Side-chain changes in a minibinder against an Acidobacteriota nucleotide pyrophosphohydrolase

The binder covers a largely helical surface on a nucleotide pyrophosphohydrolase from an Acidobacteriota bacterium. Two helices and the loop following one of them present leucines, alanines and aromatic residues, bordered by charged side chains. The 69-residue binder lays its second and third helices, and the loop joining them, across this surface. All structures and binding effects described here come from computation, and none is an experimental result.

Target sequence: MSLLPLTPPQSSDSNTNWRDLYRAALLELDPSKLAQRVAEAESAVTAKANELFRNGDGNSEESEDLSDALYALQALRSVLKHASTTVDKPNDMEVA

Starting binder sequence: DDELEAKIDELVEQIEKRKKKNENPEITIIVDIKSRFVEQVRPRARSRFALEVLIEAAEVVIEKLDESA

Folding the sequences together gives this model.
Amino acid sequence: MSLLPLTPPQSSDSNTNWRDLYRAALLELDPSKLAQRVAEAESAVTAKANELFRNGDGNSEESEDLSDALYALQALRSVLKHASTTVDKPNDMEVA
Amino acid sequence: DDELEAKIDELVEQIEKRKKKNENPEITIIVDIKSRFVEQVRPRARSRFALEVLIEAAEVVIEKLDESA
């Protein structure tokens, strides 16, 4: 199997990767692309948070940034889902 | 951080004023999504990184509204 570079380990562990994906999601103005960018960013944020937890860095400044980012991405996903779901769902009895 | 929070407050007011004047239906959905998102997140964003990106997000919404004017 040669799906990865055969010899060197990947250098894509940089702390900025999840930050770049997060920024891309928050700045995206195309509604059709926004859901995908949010999903990519949530995956990267979750993966980095798990890495920090495994390393015992769960109280780091980066861990706090990741918590803020995850909340923001979930909020954006929720707003997107509400806009789409309201149009597609004929279920008015769920209103509280 | 107080400076960044004050900037966000200003940008939110600018967005709301421009939304009231917006007559372009093509951008109404994304502007509404982004403005509701900014309002939901701003009281909980505490880190410098989170505030800076939130500011950037608000600025691109304003720019989108200005392009449509």

Every change is made in the binder. Each variant is built from and compared with the reference, the best design up to that point, which is initially the starting sequence.

The first variant changes phenylalanine 37 to tryptophan, valine 53 to phenylalanine and glutamate 56 to tyrosine. Phe37, in helix 2, rests against target Leu26, Ala72, Ala75 and Leu76. In helix 3, Val53 meets target Tyr22, Arg23 and Leu26, and Glu56 forms a salt bridge with that arginine. Predicted affinity is much lower. Trp37 and Phe53 keep the old partners, and Trp37 adds a hydrogen bond to the target Ala72 backbone, but Tyr56 trades the salt bridge for contact with target Leu27. The binder's loop also loses hydrogen bonds to target Asp65 and Asp68, suggesting that the larger rings together disturb the fit.

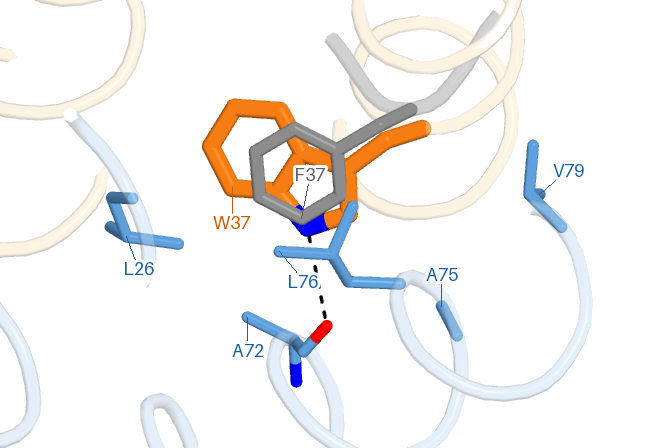
Phenylalanine 37 to tryptophan near target Leu26, Ala72, Ala75 and Leu76, with the old side chain gray, the new one orange and target residues blue. Only one of the repeated predictions is pictured each time, with dashes for its possible hydrogen bonds; the text counts only contacts that most of the models share.

Lysine 34 to tyrosine replaces a helix 2 residue that hydrogen-bonds to the backbone of target Ala25, Leu26 and Glu28. The variant has lower predicted affinity, and Tyr34 finds no lasting partner. Lysine's ammonium group can serve several carbonyl oxygens where a target helix ends, a role that a tyrosine probably fills poorly.

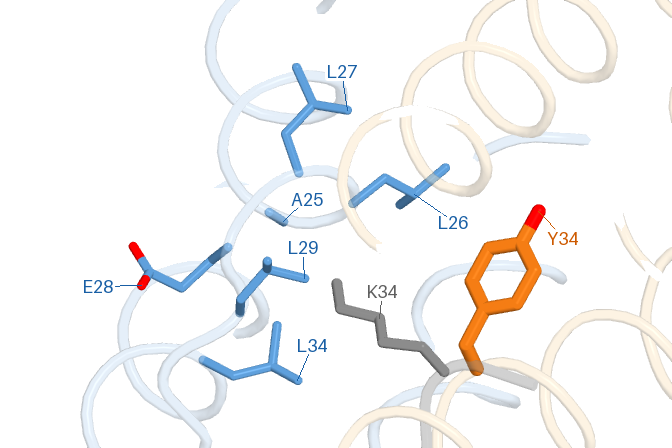
Lysine 34 to tyrosine beside target Ala25, Leu26, Glu28 and Leu29.

Valine 60 to serine alters a helix 3 residue lying against target Leu27 and Leu29. Predicted affinity is essentially unchanged, and the reference is retained. Ser60 only grazes the leucines, so this hydrophobic contact appears to contribute little.

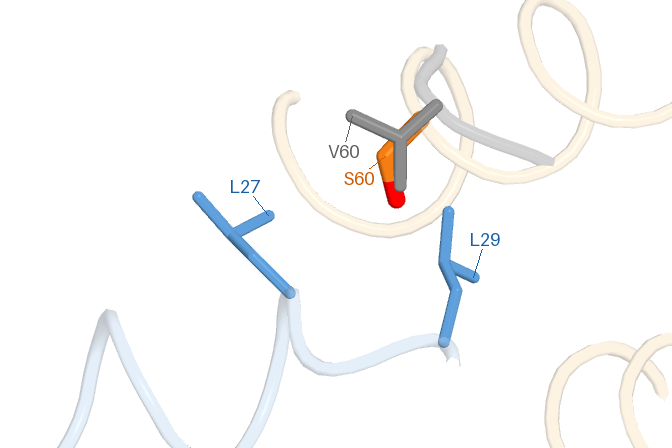
Valine 60 to serine beside target Leu27 and Leu29.

The next variant combines isoleucine 30 to tyrosine, arginine 36 to isoleucine and phenylalanine 49 to tyrosine. In helix 2, Ile30 touches target Leu29 and Pro31, and Arg36 touches target Val79. Phe49, early in helix 3, sits among target Trp18, Arg19, Tyr22 and Asp65. The result is a much lower predicted affinity. Tyr30 and Ile36 preserve the packing, with Tyr30 adding hydrogen bonds to the backbone of target Glu28 and Leu29. Tyr49 bonds to the target Arg19 backbone but leaves Asp65. The new bonds may not repay the cost of burying hydroxyl groups, though no single change can be blamed.

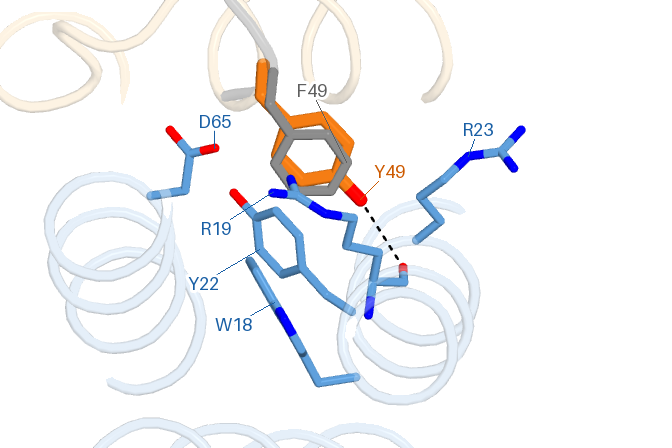
Phenylalanine 49 to tyrosine among target Trp18, Arg19, Tyr22 and Asp65.

Lysine 34 to tyrosine is then paired with alanine 57 to valine. The lysine bonds to the target backbone, while Ala57, in helix 3, contacts target Leu26. Predicted affinity is lower. Here Tyr34 does bond to the backbone of target Leu26 and Glu28, and Val57 extends its contact to target Leu27. The bond to target Ala25 is missing, however, as is that between binder Arg46 and target Asp68. Even an engaged tyrosine seems an incomplete substitute for lysine.

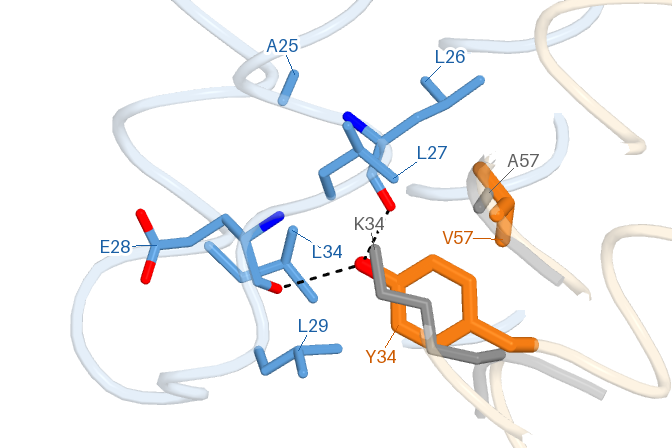
Lysine 34 to tyrosine and alanine 57 to valine near target Ala25 through Leu29.

Another variant carries isoleucine 30 to methionine, phenylalanine 37 to methionine and alanine 45 to phenylalanine. Ile30 lies on target Leu29 and Pro31, Phe37 spans the two target helices, and Ala45, in the loop, scarcely reaches target Asp68. Predicted affinity is higher, and this design becomes the reference. Met30 keeps the same partners, Met37 concentrates on target Leu26 and Leu76, and Phe45 covers target Asp68 and Ala72. Binder Ser47 loses a hydrogen bond to Asp68, while the binder Ala50 backbone gains one to target Tyr22. Flexible methionine may fit well between the leucines while the new ring buries additional surface, but their contributions are not separated.

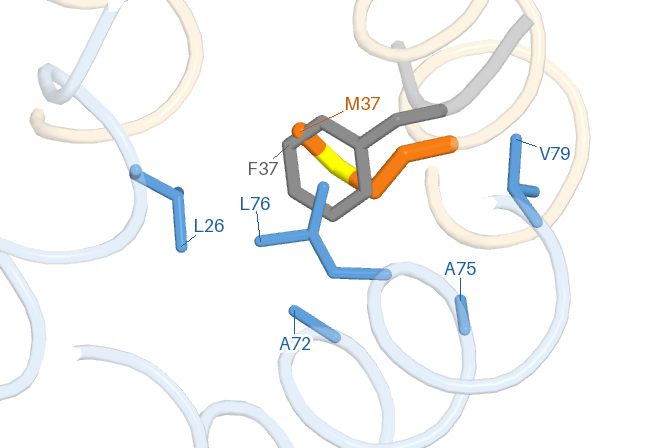
Phenylalanine 37 to methionine near target Leu26, Ala72, Ala75 and Leu76.

Arginine 44 to proline, alanine 57 to valine and valine 60 to serine are introduced together. Arg44 closes helix 2 and lies along target Tyr71, while the other two face the target leucines at 26, 27 and 29. This combination gives much lower predicted affinity. Pro44 has no steady partner, Val57 reaches target Leu27, and Ser60 only brushes target Leu29. Proline is a plausible cause, since it lacks the amide hydrogen that a helix normally needs.

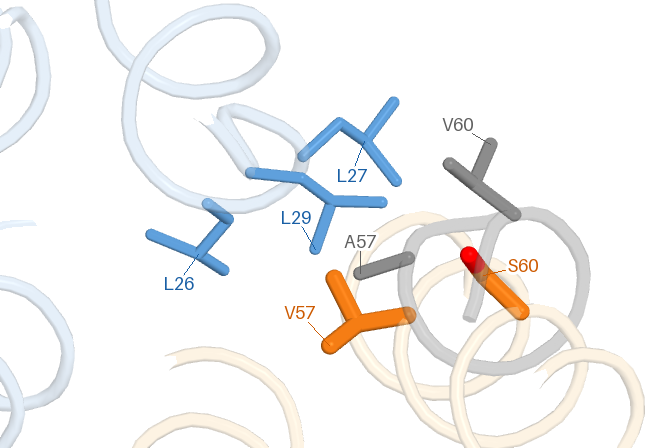
Alanine 57 to valine and valine 60 to serine beside target Leu26, Leu27 and Leu29.

Arginine 44 to proline is next made alone, at the residue that meets target Tyr71. Predicted affinity is again much lower, so this change suffices for a large loss. The Tyr71 contact disappears and binder Phe45 leaves target Ala72, consistent with a distorted entry into the loop.

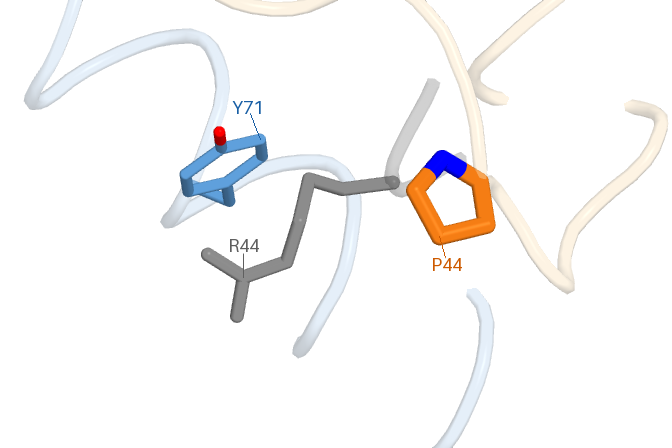
Arginine 44 to proline beside target Tyr71.

Arginine 36 to serine accompanies alanine 50 to valine. Arg36 touches target Val79, and Ala50, in helix 3, bonds through its backbone to target Tyr22. For this pair, predicted affinity is lower. Ser36 still meets Val79. Val50 presses against target Tyr22, Asp68 and Ala69 without the hydrogen bond, and binder Phe49 loses target Asp65. A branched side chain may crowd this spot, although the serine could also contribute.

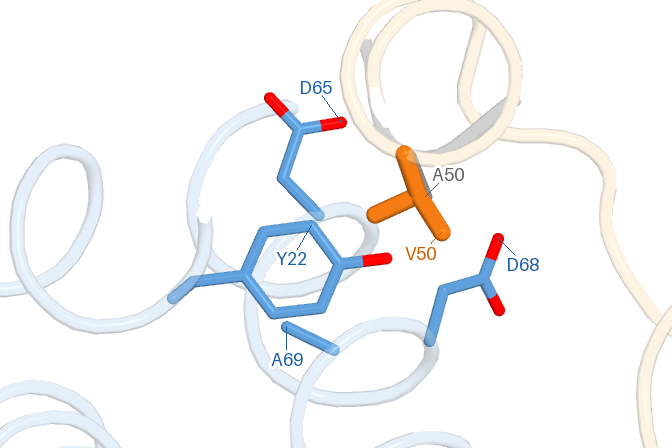
Alanine 50 to valine among target Tyr22, Asp65, Asp68 and Ala69.

Arginine 36 to glutamate is combined with lysine 64 to methionine. Arg36 lies against target Val79, and Lys64, late in helix 3, against target Leu29. The variant shows higher predicted affinity and becomes the reference, with both changes carried forward. Glu36 and Met64 keep the same partners, so the contacts do not explain the gain. Methionine may be a better neighbor for leucine, or the shift in net charge may help.

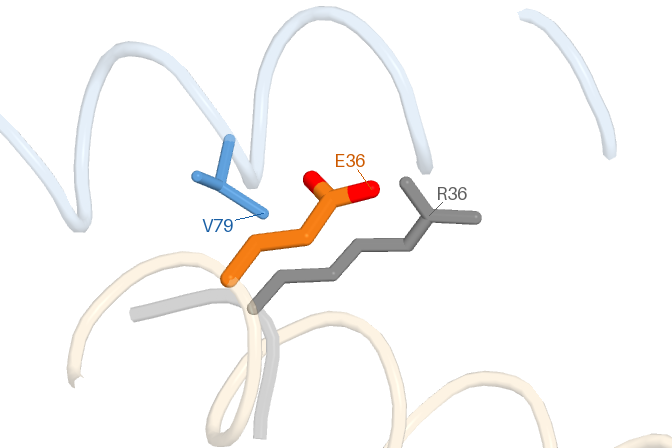
Arginine 36 to glutamate beside target Val79.

Phenylalanine 49 to histidine and valine 60 to leucine follow. Phe49 occupies the site around target Trp18, Arg19, Tyr22 and Asp65, and Val60 touches target Leu27 and Leu29. Predicted affinity is lower than for the reference. Leu60 keeps both leucines, while His49 hydrogen-bonds to Arg19 but loses Asp65. A salt bridge that the reference makes between binder Arg46 and target Glu64 also goes. Together with the earlier tyrosine, this suggests a preference for a nonpolar ring at 49, though neither change is tested alone.

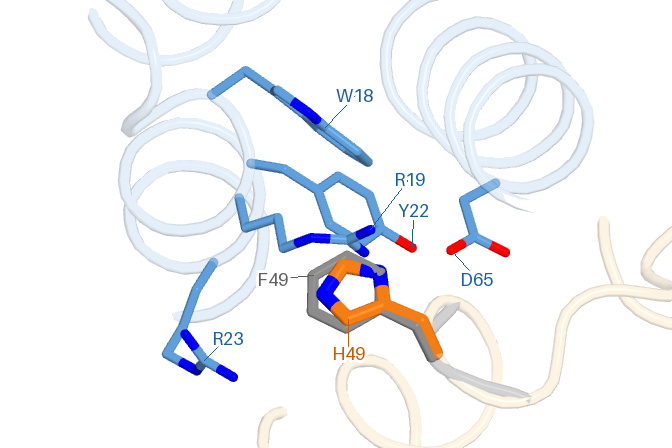
Phenylalanine 49 to histidine among target Trp18, Arg19, Tyr22 and Asp65.

A further variant joins lysine 19 to arginine, arginine 44 to proline and valine 60 to serine. Binder Lys19, in helix 1, has no regular target partner, whereas Arg44 meets target Tyr71 and Val60 meets target Leu27 and Leu29. Predicted affinity is much lower. The new Arg19 stays off the interface and Ser60 makes only marginal contact. Pro44 does touch Tyr71 here, yet binder Met37 loses target Leu26 and binder Phe49 loses target Asp65. The harm from proline therefore seems to involve backbone geometry beyond the one contact.

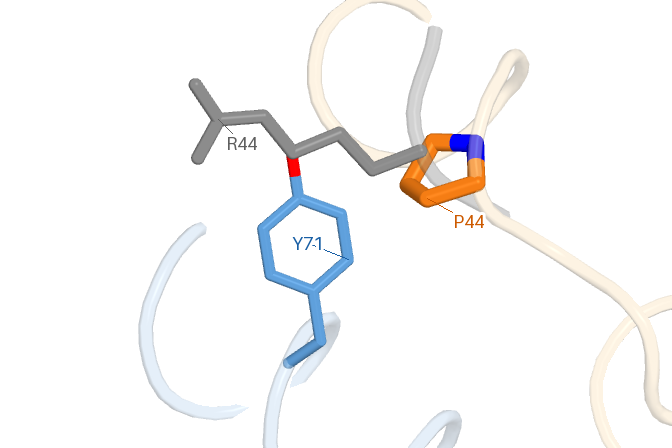
Arginine 44 to proline next to target Tyr71.

Lysine 34 to glutamate, arginine 44 to histidine and valine 61 to alanine form the next set. Lys34 bonds to the target backbone, Arg44 lies on target Tyr71, and Val61, in helix 3, just reaches target Leu29. Their replacement leaves predicted affinity lower. His44 keeps Tyr71 and hydrogen-bonds to it, Ala61 loses contact, and Glu34 makes none of lysine's bonds. That last loss is a likely cause, as a carboxylate cannot donate hydrogen bonds to carbonyl oxygens.

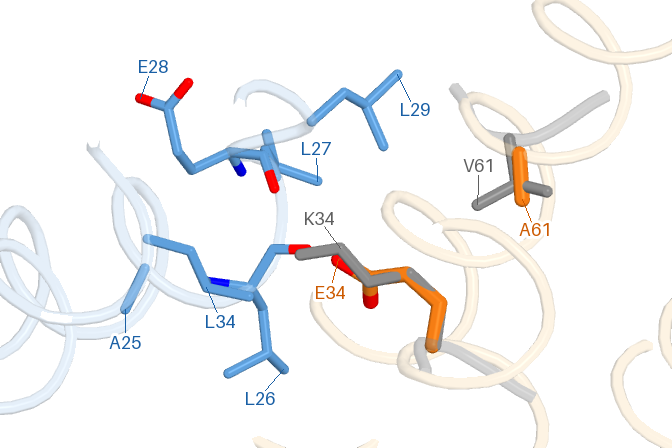
Lysine 34 to glutamate and valine 61 to alanine near target Ala25 through Leu29.

Arginine 44 to proline and valine 60 to serine are also examined as a pair, replacing the residues on target Tyr71 and on target Leu27 and Leu29, respectively. Much lower predicted affinity results. Pro44 leaves Tyr71 and Ser60 hardly meets the leucines. Since the serine alone was neutral earlier, the proline is probably responsible.

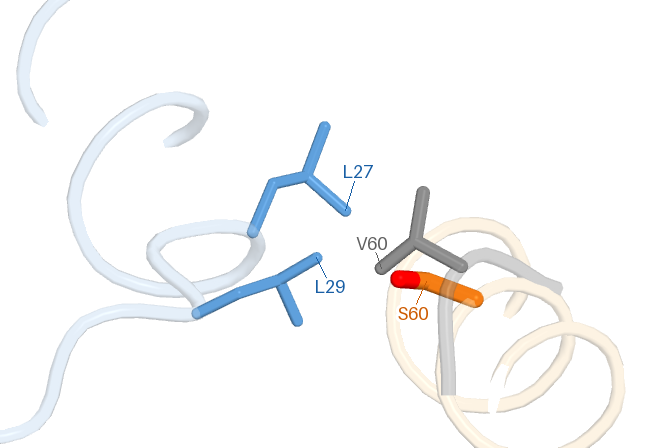
Valine 60 to serine next to target Leu27 and Leu29.

Arginine 44 to proline is then made singly in the present reference, where the arginine still rests on target Tyr71. Predicted affinity is much lower here too. Pro44 has no persistent contact, and although binder Phe45 now reaches Tyr71, that apparently cannot offset a constrained backbone.

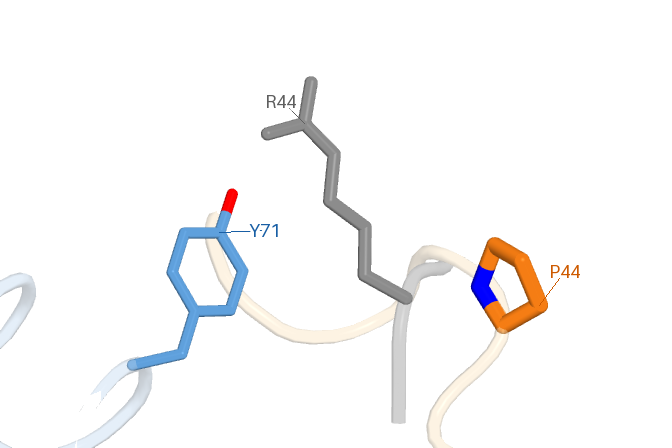
Arginine 44 to proline, drawn with target Tyr71.

Methionine 37 to tyrosine changes the residue set between target Leu26 and Leu76. With this change alone, predicted affinity is much lower. Tyr37 keeps Leu76 but exchanges packing on Leu26 for a bond to its backbone. Hydrogen bonds from binder Lys34 to target Ala25 and from binder Ala50 to target Tyr22 are lost. A rigid ring with a polar tip probably fits this hydrophobic site badly and displaces its neighbors.

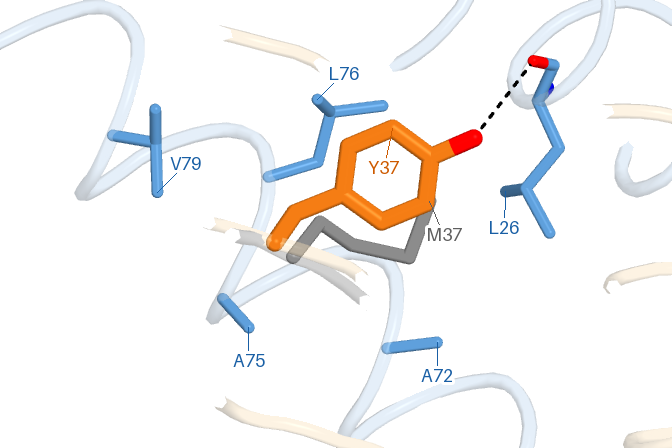
Methionine 37 to tyrosine near target Leu26, Ala72, Ala75 and Leu76.

Isoleucine 33 to asparagine, lysine 34 to glutamate and methionine 37 to serine all fall in helix 2. Ile33 contacts target Val79 and Leu80, Lys34 the target backbone, and Met37 target Leu26 and Leu76. The variant has much lower predicted affinity. On the target, Asn33 retains only Val79, Ser37 only Leu76, and Glu34 merely leans on Leu29. Losing hydrophobic packing and backbone bonds together probably accounts for the drop.

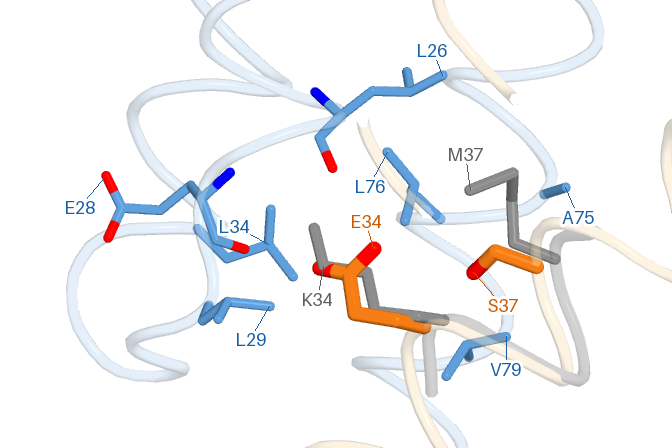
Lysine 34 to glutamate and methionine 37 to serine near target Leu26, Glu28, Leu29 and Leu76.

Aspartate 1 to serine alters the binder's N-terminus, which makes no steady contact with the target. Predicted affinity is higher, and the change is kept. Ser1 is likewise off the interface, and the salt bridge between binder Arg46 and target Glu64 disappears. The contacts offer no explanation for the gain.

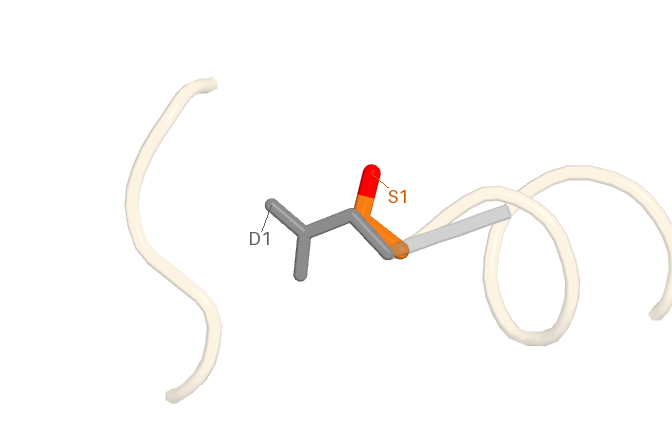
Aspartate 1 to serine, with no target residue near enough to be drawn.

This last variant is the best overall, with much higher predicted affinity than the starting design and a confidently modelled interface. It carries Ser1, Met30, Glu36, Met37, Phe45 and Met64.

Final binder sequence: SDELEAKIDELVEQIEKRKKKNENPEITIMVDIKSEMVEQVRPRFRSRFALEVLIEAAEVVIEMLDESA

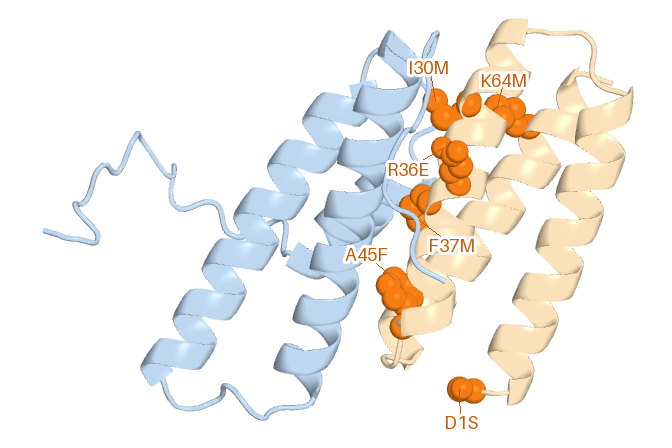
The final complex, with the target pale blue, the binder pale orange and side chains that differ from the start shown as orange spheres.

For this target, the predictions favor lysine at binder position 34 to bond with the backbone of target Ala25, Leu26 and Glu28, and a flexible nonpolar residue at 37 between target Leu26 and Leu76. They favor keeping Arg44 along target Tyr71, followed by a loop in which Arg46 and Ser47 hydrogen-bond to the target's Asp65 and Asp68 patch. Evidence from combined changes also supports hydrophobic residues at binder positions 30, 33 and 64, phenylalanines at 45 and 49, a small residue at 50, and Glu56 opposite target Arg23. Binder position 60 tolerates serine, and 36 accepts glutamate. The predictions argue most clearly against proline at 44 and tyrosine at 34 or 37, and more tentatively against polar rings at 49 or added bulk at 50 and 53.